# Mutations in an antibody Fv against VacJ

A loop glutamate, flanked by a proline and a phenylalanine, is the most distinctive residue of this site on Flavobacterium VacJ. The site also includes an acidic helix that runs into an isoleucine and a tryptophan.

Target sequence: MNRSAITITPKQPFIDWANTLTPEFPMEINVLGESHTYLTNPDFDNADKHIKKYYKEIFEEELFGIWTDQNDWPEKLDYKTFCNWFHFEISDWVQDLSNKPLFDNF

Starting Fv: VH: QVQLVQSGAEVKKPGASVKVSCKASGYTLTNYSDHWVRQAPGQGLEWMGRITSDGKVIKYAPRLQDRVTMTRDTSTSTVYMELSSLRSEDTAVYYCARMASSGNDYWGQGTTVTVSS VL: DVVMTQSPLSLPVTLGQPASISCKSSQSVLGRYGRQRLNWFQQRPGQSPRRLIYEISKRDSGVPDRFSGSGSGTDFTLKISRVEAEDVGVYYCMQFLRGLATFGQGTRLEIK

Structure prediction before any mutation:
Amino acid sequence: MNRSAITITPKQPFIDWANTLTPEFPMEINVLGESHTYLTNPDFDNADKHIKKYYKEIFEEELFGIWTDQNDWPEKLDYKTFCNWFHFEISDWVQDLSNKPLFDNF
Amino acid sequence: QVQLVQSGAEVKKPGASVKVSCKASGYTLTNYSDHWVRQAPGQGLEWMGRITSDGKVIKYAPRLQDRVTMTRDTSTSTVYMELSSLRSEDTAVYYCARMASSGNDYWGQGTTVTVSS
Amino acid sequence: DVVMTQSPLSLPVTLGQPASISCKSSQSVLGRYGRQRLNWFQQRPGQSPRRLIYEISKRDSGVPDRFSGSGSGTDFTLKISRVEAEDVGVYYCMQFLRGLATFGQGTRLEIK
């Protein structure tokens, strides 16, 4: 497949932020198996450059999925904050086992 | 356990404002939000907005956001909903509802607001 | 805006028989990390609403087990396995995605 992938798993600061917004419906701390995977360009010469190319778009997608009002987002969406809020893994071996076409979908 | 008591019925003219109160009594919950929901005569429920227990996070329904304000007075255990620039279509029963992560929801008895010329 | 569409809008049911209410959303209510904040409310005649079901299928305390919720994504169902006289009222689905809620238009359950 002509793609690499970044898989992120939330850390406690992301969960804490989400729970301040909707305390009546808290996100449970058991997030095992609930990671998200983002497909990226296949050009991958080192992990540090690759994540730094995509981290902000990933961060914004994760925040938007919880809360659309950016006034309630964290003040800084920099790389240091991203690494505090998410664990990430990068994969350059990606296989599509589906017989259906891919499409962009939010 | 928790009881929500709302202010009494109101009759208003178009263009006025109304402020409905919702006072909580009984045991205090943690990790909750108070929602406001209205119901026009013979109609279904319409969500108006909600305010977190600490008052820091507020969301309003987009159709109402220019006219609705929700506030909280922690010293009196009271939440308020104020709707301005009233129109005849704002005639409804207004409910407050407290929702929490652990437990049932609690609803006020409703406050009838009538807007007529 | 997420639009919630219920069917049927009127549901006459014989006592002791099952009832099923459909709720469809205009977009997926699947939140991040598997959370689907889809709730069901009951409003008995002359009363304030009360929540029956949260997170699609979880019953609130004191809600009889004859009420069940199911579904995923855009299609959701509330079932009553055996309708009792006290179940008369209007039932609403509500989604709460990203801090914004919308109700369905309601389903009036009546005894034949």
């Amino acid at each position: 497949m002509n793609r690499s992938a970044i898989t992120i798993t939330p850390k406690q600061p992301f969960i804490d932020w989400a729970n301040t917004l909707t305390p009546e419906f808290p996100m449970e701390i058991n997030v095992l198996g609930e990671s998200h995977t983002y497909l990226t360009n296949p050009d991958f010469d080192n992990a540090d450059k690759h994540i730094k190319k995509y981290y902000k778009e990933i961060f914004e997608e994760e925040l938007f999925g919880i809360w659309t009002d950016q006034n309630d987002w964290p003040e800084k969406l920099d790389y240091k904050t991203f690494c505090n809020w998410f664990h990430f893994e990068i994969s350059d071996w990606v296989q599509d086992l589906s017989n259906k076409p891919l499409f962009d979908n939010f | 356990q928790v009881q929500l008591v709302q202010s009494g019925a109101e009759v208003k003219k178009p263009g006025a404002s109304v402020k409905v109160s919702c006072k909580a009594s009984g045991y205090t919950l943690t990790n909750y939000s108070d929602h406001w929901v209205r119901q026009a005569p013979g109609q279904g429920l319409e969500w108006m907005g909600r305010i977190t227990s600490d008052g820091k996070v507020i969301k309003y329904a987009p159709r109402l956001q220019d006219r609705v304000t929700m506030t909280r007075d922690t010293s009196t255990s009271t939440v308020y909903m104020e709707l301005s620039s009233l129109r005849s279509e704002d005639t409804a029963v207004y409910y407050c509802a407290r929702m929490a992560s652990s437990g049932n929801d609690y609803w006020g008895q409703g406050t009838t607001v009538t807007v007529s010329s | 805006d997420v639009v919630m569409t219920q069917s049927p809008l009127s549901l006459p049911v014989t006592l002791g028989q099952p009832a099923s209410i459909s709720c469809k959303s205009s977009q997926s209510v699947l939140g991040r990390y598997g959370r689907q904040r889809l709730n069901w409310f009951q409003q008995r005649p002359g009363q304030s609403p009360r929540r029956l079901i949260y997170e699609i299928s979880k019953r609130d305390s004191g809600v009889p087990d004859r009420f069940s919720g199911s579904g995923s994504g855009t299609d959701f169902t509330l079932k009553i396995s055996r309708v009792e006289a006290e179940d008369v009222g209007v039932y609403y689905c509500m989604q709460f995605l990203r801090g914004l809620a919308t109700f369905g238009q309601g389903t009036r359950l009546e005894i034949k």

Numbering is sequential along each chain. Antibody residues carry the label VH or VL, and unlabeled residues belong to VacJ. All structures and effects on binding come from a computer model, and none is measured.

At the start, the glutamate, Glu24, meets VH Ser33, VH His35 and VH Arg50, while CDR-L1 reaches the helix at Glu61 and Glu62. Each mutant is built on and compared with the reference, the best design so far.

Mutant 1. VL R98M is predicted to boost binding greatly and becomes the reference. The CDR-L3 arginine lies against Gly65, Ile66 and Thr68, whereas methionine rests on Ile66. Elsewhere, VH Lys59 gains a salt bridge to Asp69, and VL Arg35 reaches Ile66 and the Gly65 backbone. An uncharged side chain probably suits this largely nonpolar patch better.

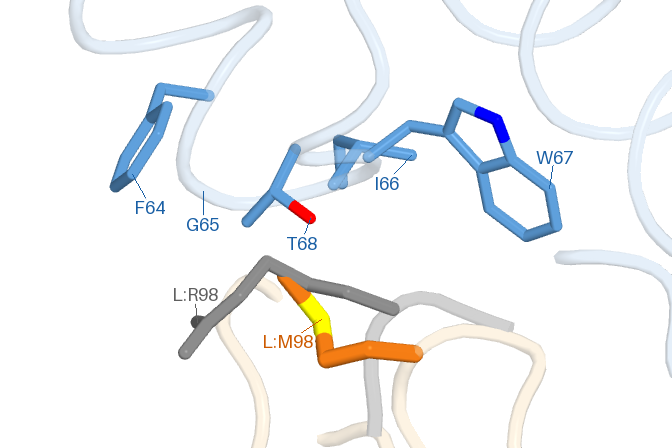
VL R98M beside Gly65, Ile66 and Thr68, with the old side chain in gray, the new one in orange and target residues in blue. Each close-up shows one of several predicted models, with close polar atoms joined by dashes; only those that persist from model to model count as bonds in the text.

Mutant 2. VH S33K + VL R32K ranks far lower and is dropped. In the reference, the serine hydrogen-bonds to Glu24, and the arginine holds both the side chain and backbone of Glu61. The mutant cannot be placed reliably. Lysine may crowd Glu24 or fail to reproduce the arginine's bonds, but the two effects cannot be separated.

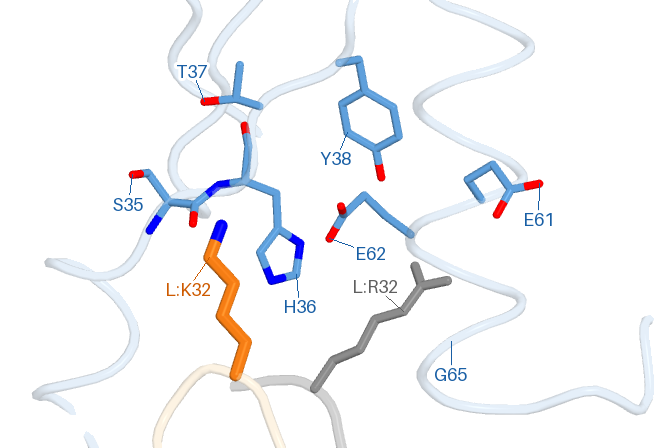
VL R32K, overlaid on the reference pose near His36, Glu61 and Gly65.

Mutant 3. The calculation strongly disfavors VH S33E, so serine stays. No dependable model of the complex emerges. A longer, negative side chain in this CDR-H1 position would plausibly crowd and repel Glu24, the serine's hydrogen-bond partner.

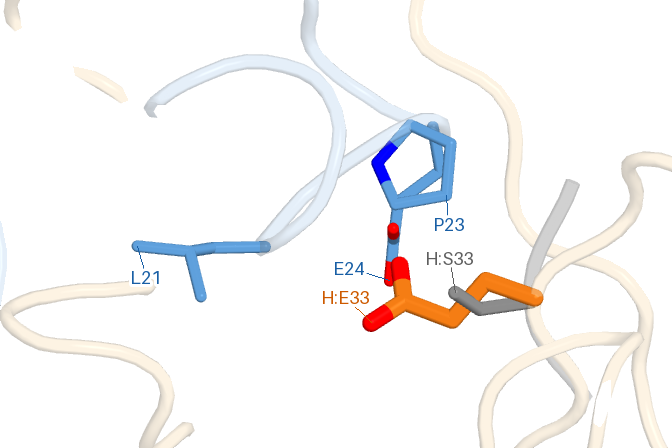
VH S33E, superimposed on the reference pose beside Pro23 and Glu24.

Mutant 4. VL N39M leaves predicted binding about the same and is not kept. Asparagine and methionine both touch Phe25 from CDR-L1, so the extra hydrophobicity appears to add little.

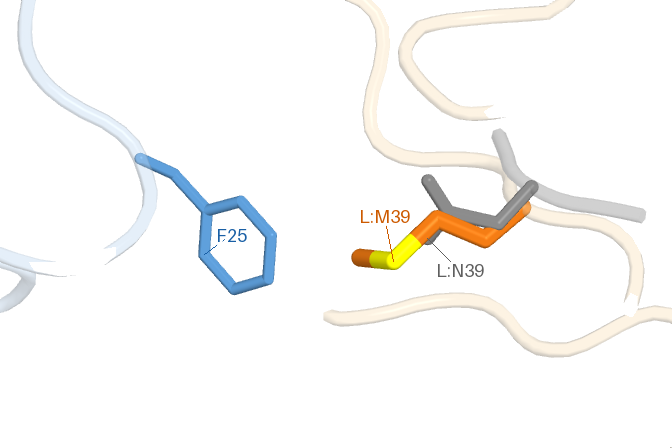
VL N39M next to Phe25.

Mutant 5. VH S33A ranks higher and is carried forward. Alanine gives up the hydrogen bond to Glu24 but stays in contact with it. VL Arg32 gains a salt bridge to Glu62 and contact with Ile66, while the contacts gained elsewhere in mutant 1 disappear and VL Glu55 comes close to Glu28. Given the lysine and glutamate mutants, small size seems to matter more here than hydrogen bonding, perhaps because Glu24 has other polar partners.

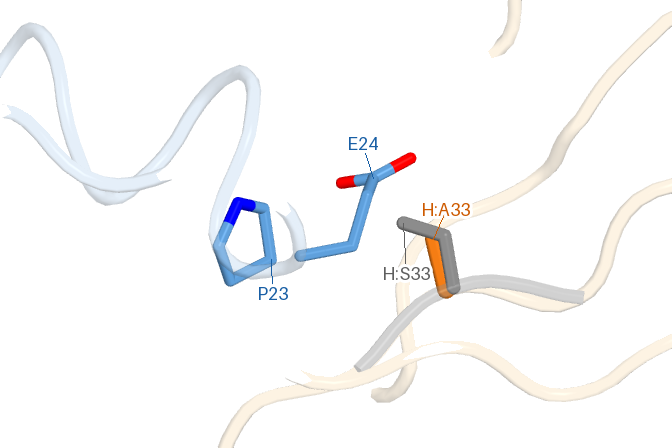
VH S33A facing Pro23 and Glu24.

Mutant 6. For VH H35N + T52Y, the predicted effect is strongly negative, and the reference stands. The original histidine hydrogen-bonds to Glu24 and the threonine sits against Pro23, but the mutant's contacts are uncertain. Asparagine could be too short or tyrosine too bulky, and neither can be blamed individually.

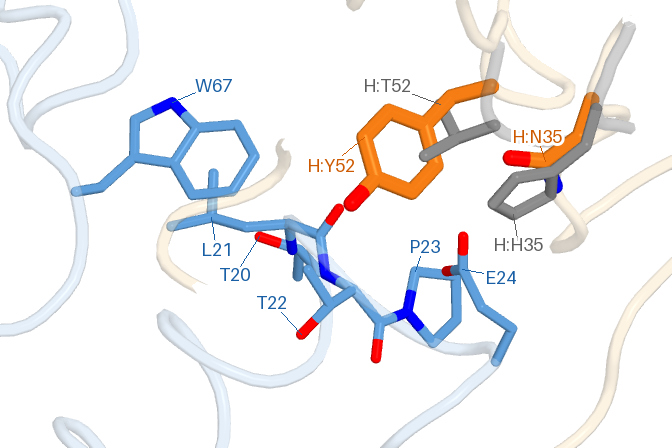
VH H35N + T52Y, laid onto the reference pose around Pro23 and Glu24.

Mutant 7. VH S101E ranks about level with the reference and is set aside. Glutamate keeps the CDR-H3 serine's contact with Pro26, while VL Arg32 loses its salt bridge to Glu62 at no evident net cost.

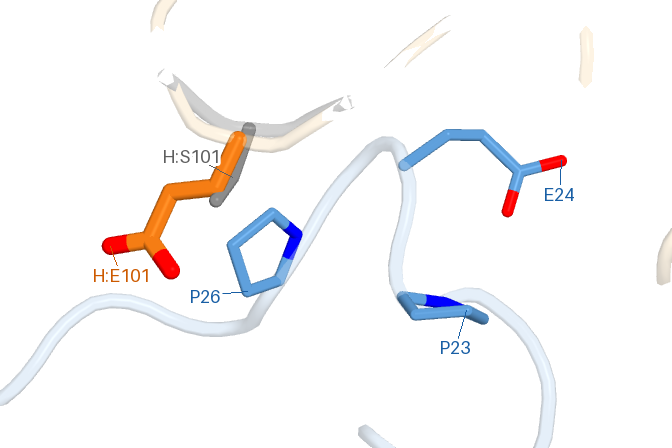
VH S101E near Glu24 and Pro26.

Mutant 8. The calculation is essentially indifferent to VH S101N, and serine remains. Asparagine also lies against Pro26, which suggests that this contact tolerates polar side chains of different length and charge.

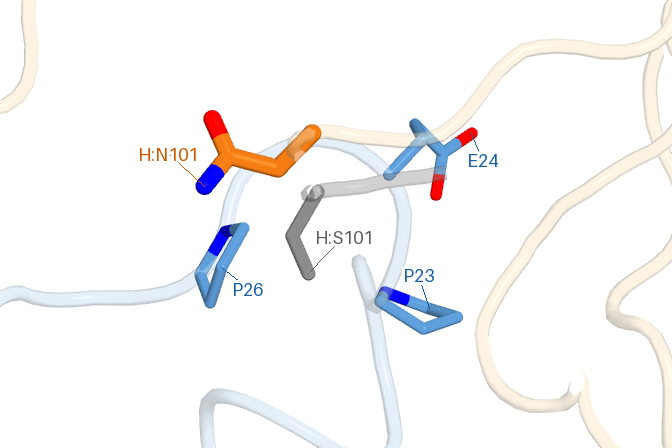
VH S101N alongside Pro23, Glu24 and Pro26.

Mutant 9. VH R50N is predicted to diminish binding sharply and is rejected. This CDR-H2 arginine forms a salt bridge with Glu24 and a hydrogen bond to the Leu21 backbone. The mutant has no trustworthy binding geometry, but a short, neutral asparagine is unlikely to span those partners.

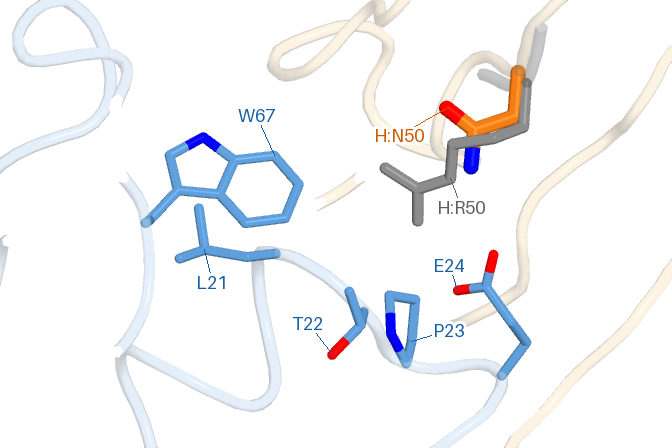
VH R50N, overlaid on the reference pose by Leu21 and Glu24.

Mutant 10. VH T52V has a roughly neutral predicted effect and is not retained. Valine has much the same shape as threonine and likewise meets Pro23, so the hydroxyl looks dispensable. The salt bridge from VL Arg32 to Glu62 is lost here too.

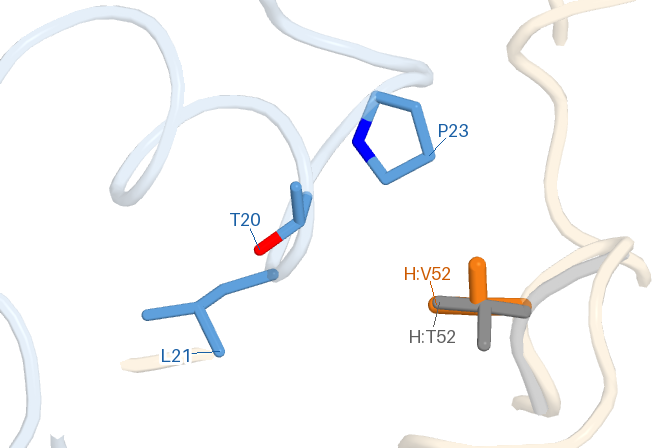
VH T52V beside Leu21 and Pro23.

Mutant 11. VH R50T ranks far lower, so arginine stays. The model cannot settle on a reliable complex. Like asparagine, threonine lacks the reach and positive charge that probably let arginine hold Glu24 and the Leu21 backbone together.

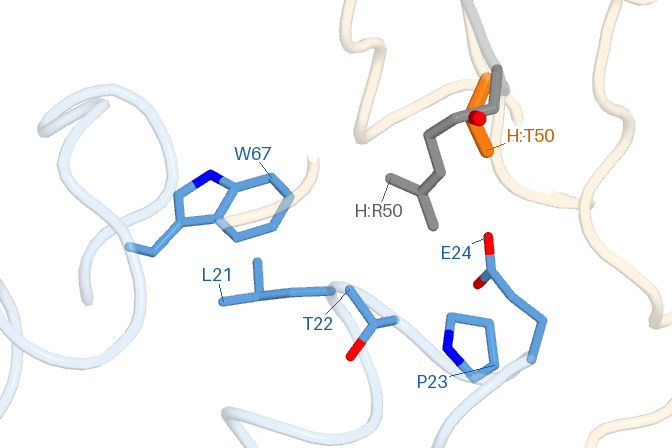
VH R50T, superimposed on the reference pose near Leu21 and Glu24.

Mutant 12. VH K59I is heavily disfavored by the calculation and is discarded. Both side chains lean on Trp67 from CDR-H2, so the contacts do not explain the drop. Lysine's charge may be useful near Asp69, although the current reference has no salt bridge there.

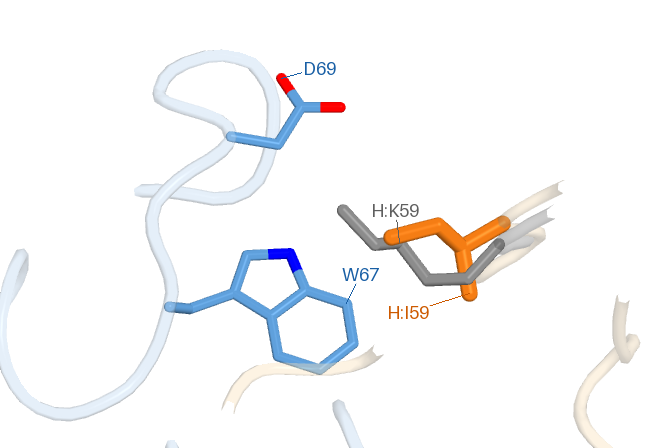
VH K59I with Trp67 and Asp69.

Mutant 13. The predicted effect of VL R35Q is positive, making this mutant the reference. The CDR-L1 arginine only grazes Met27, and glutamine only brushes Met27 and Ile66. Nearby, VL Arg32 gains a backbone hydrogen bond to His36, and VL Tyr33 takes over its contact with Ile66. The benefit may therefore come indirectly, from the way the loop settles.

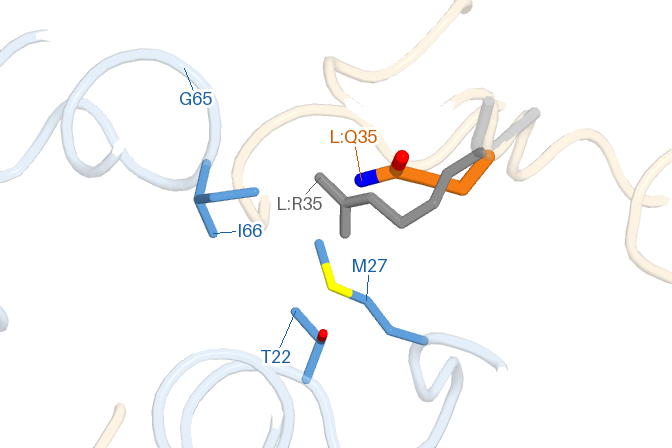
VL R35Q near Met27 and Ile66.

Mutant 14. VL G99Y ranks lower, and glycine is kept. Glycine scarcely reaches Trp67, whereas tyrosine covers Trp67, Thr68 and Asp69, and VH Lys59 gains a salt bridge to Asp72. However, VL Arg32 loses its packing against His36 and its bridge to Glu62, and VL Asn39 leaves Phe25. Added bulk in CDR-L3 may shift the Fv at the expense of CDR-L1.

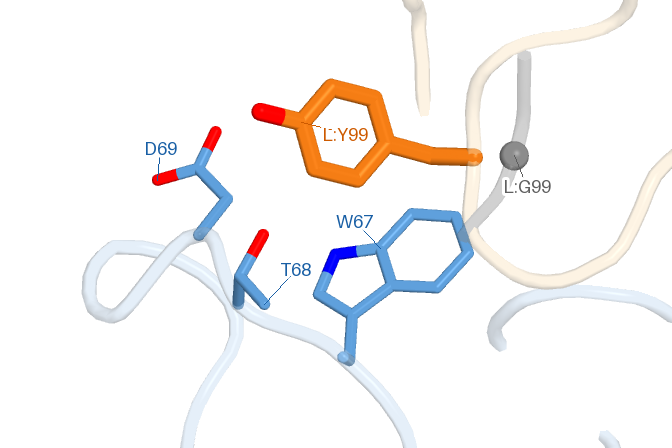
VL G99Y alongside Trp67, Thr68 and Asp69.

Mutant 15. VH A100D + VL E55D is favored by the calculation, and both mutations are carried forward. VH residue 100 makes only glancing contact near Glu24 before and after. In CDR-L2, the shorter aspartate skims Phe25 and no longer sits close to Glu28, which may ease charge repulsion. VH Asn31 now meets Pro23, VL Arg37 trades its hydrogen bond to Thr22 for one to the Pro26 backbone, and VL Arg32 loses its His36 packing and Glu62 bridge. Neither mutation is tested alone, so the credit belongs to the pair.

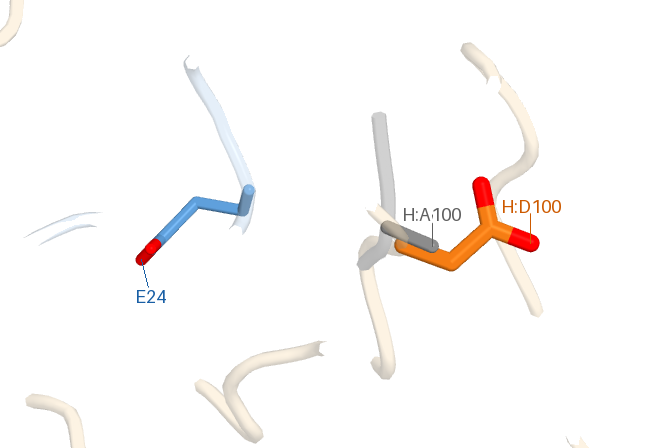
VH A100D next to Glu24.

Mutant 16. With VH V57A + VL R32Y, predicted binding is about unchanged, and the reference stands. Alanine preserves the valine's contacts with Leu21 and Trp67. Tyrosine forfeits the Glu61 salt bridge but keeps the backbone hydrogen bonds and adds bonds to Tyr38 and Glu62. It also touches Ile66, which VL Tyr33 leaves. Gains and losses may cancel, within one position or between the two.

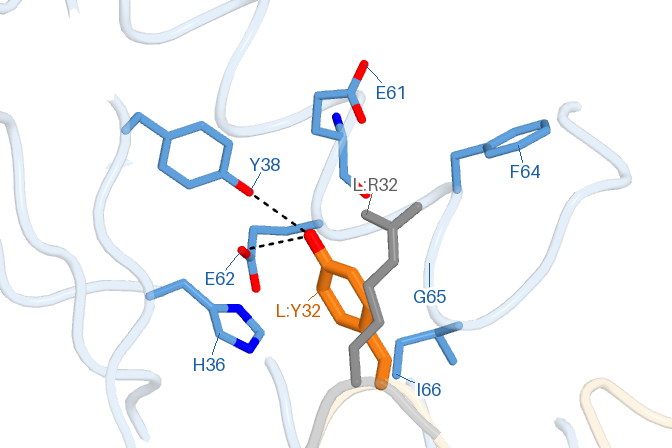
VL R32Y among His36, Tyr38, Glu61 and Glu62.

The best design overall is mutant 15, which carries VH S33A + A100D and VL R35Q + E55D + R98M. It ranks far higher than the start, and its interface is modeled with confidence.

Final Fv: VH: QVQLVQSGAEVKKPGASVKVSCKASGYTLTNYADHWVRQAPGQGLEWMGRITSDGKVIKYAPRLQDRVTMTRDTSTSTVYMELSSLRSEDTAVYYCARMDSSGNDYWGQGTTVTVSS VL: DVVMTQSPLSLPVTLGQPASISCKSSQSVLGRYGQQRLNWFQQRPGQSPRRLIYDISKRDSGVPDRFSGSGSGTDFTLKISRVEAEDVGVYYCMQFLMGLATFGQGTRLEIK

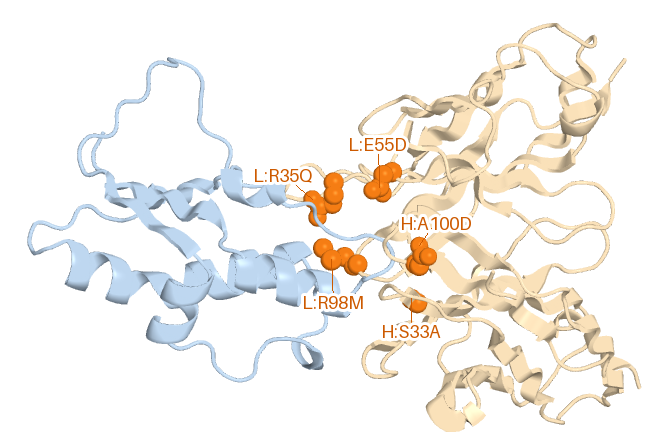
The final complex, with VacJ in pale blue, the Fv in pale orange and side chains that differ from the start as orange spheres.

The predictions favor a binder built around Glu24, with a long, positive arginine at VH 50 and a small residue, preferably alanine, at VH 33. VH His35 supplies a hydrogen bond there, though its contribution is not isolated. On the patch around Ile66 and Trp67, they favor methionine over arginine at VL 98, lysine over isoleucine at VH 59, and glycine over tyrosine at VL 99.

In the final model, CDR-L1 carries much of the remaining interface. VL Arg32 pairs with Glu61, the aromatic VL Tyr33 nestles among Pro10, Phe14 and His36, and VL Arg37 bonds to the backbone of Phe25 and Pro26, although the last two positions are untested. At the rim, the calculation prefers neutral glutamine at VL 35 and the paired aspartates at VH 100 and VL 55. The main things to avoid are long, charged residues at VH 33, short, neutral ones at VH 50, isoleucine at VH 59 and bulk at VL 99, even when it adds contacts.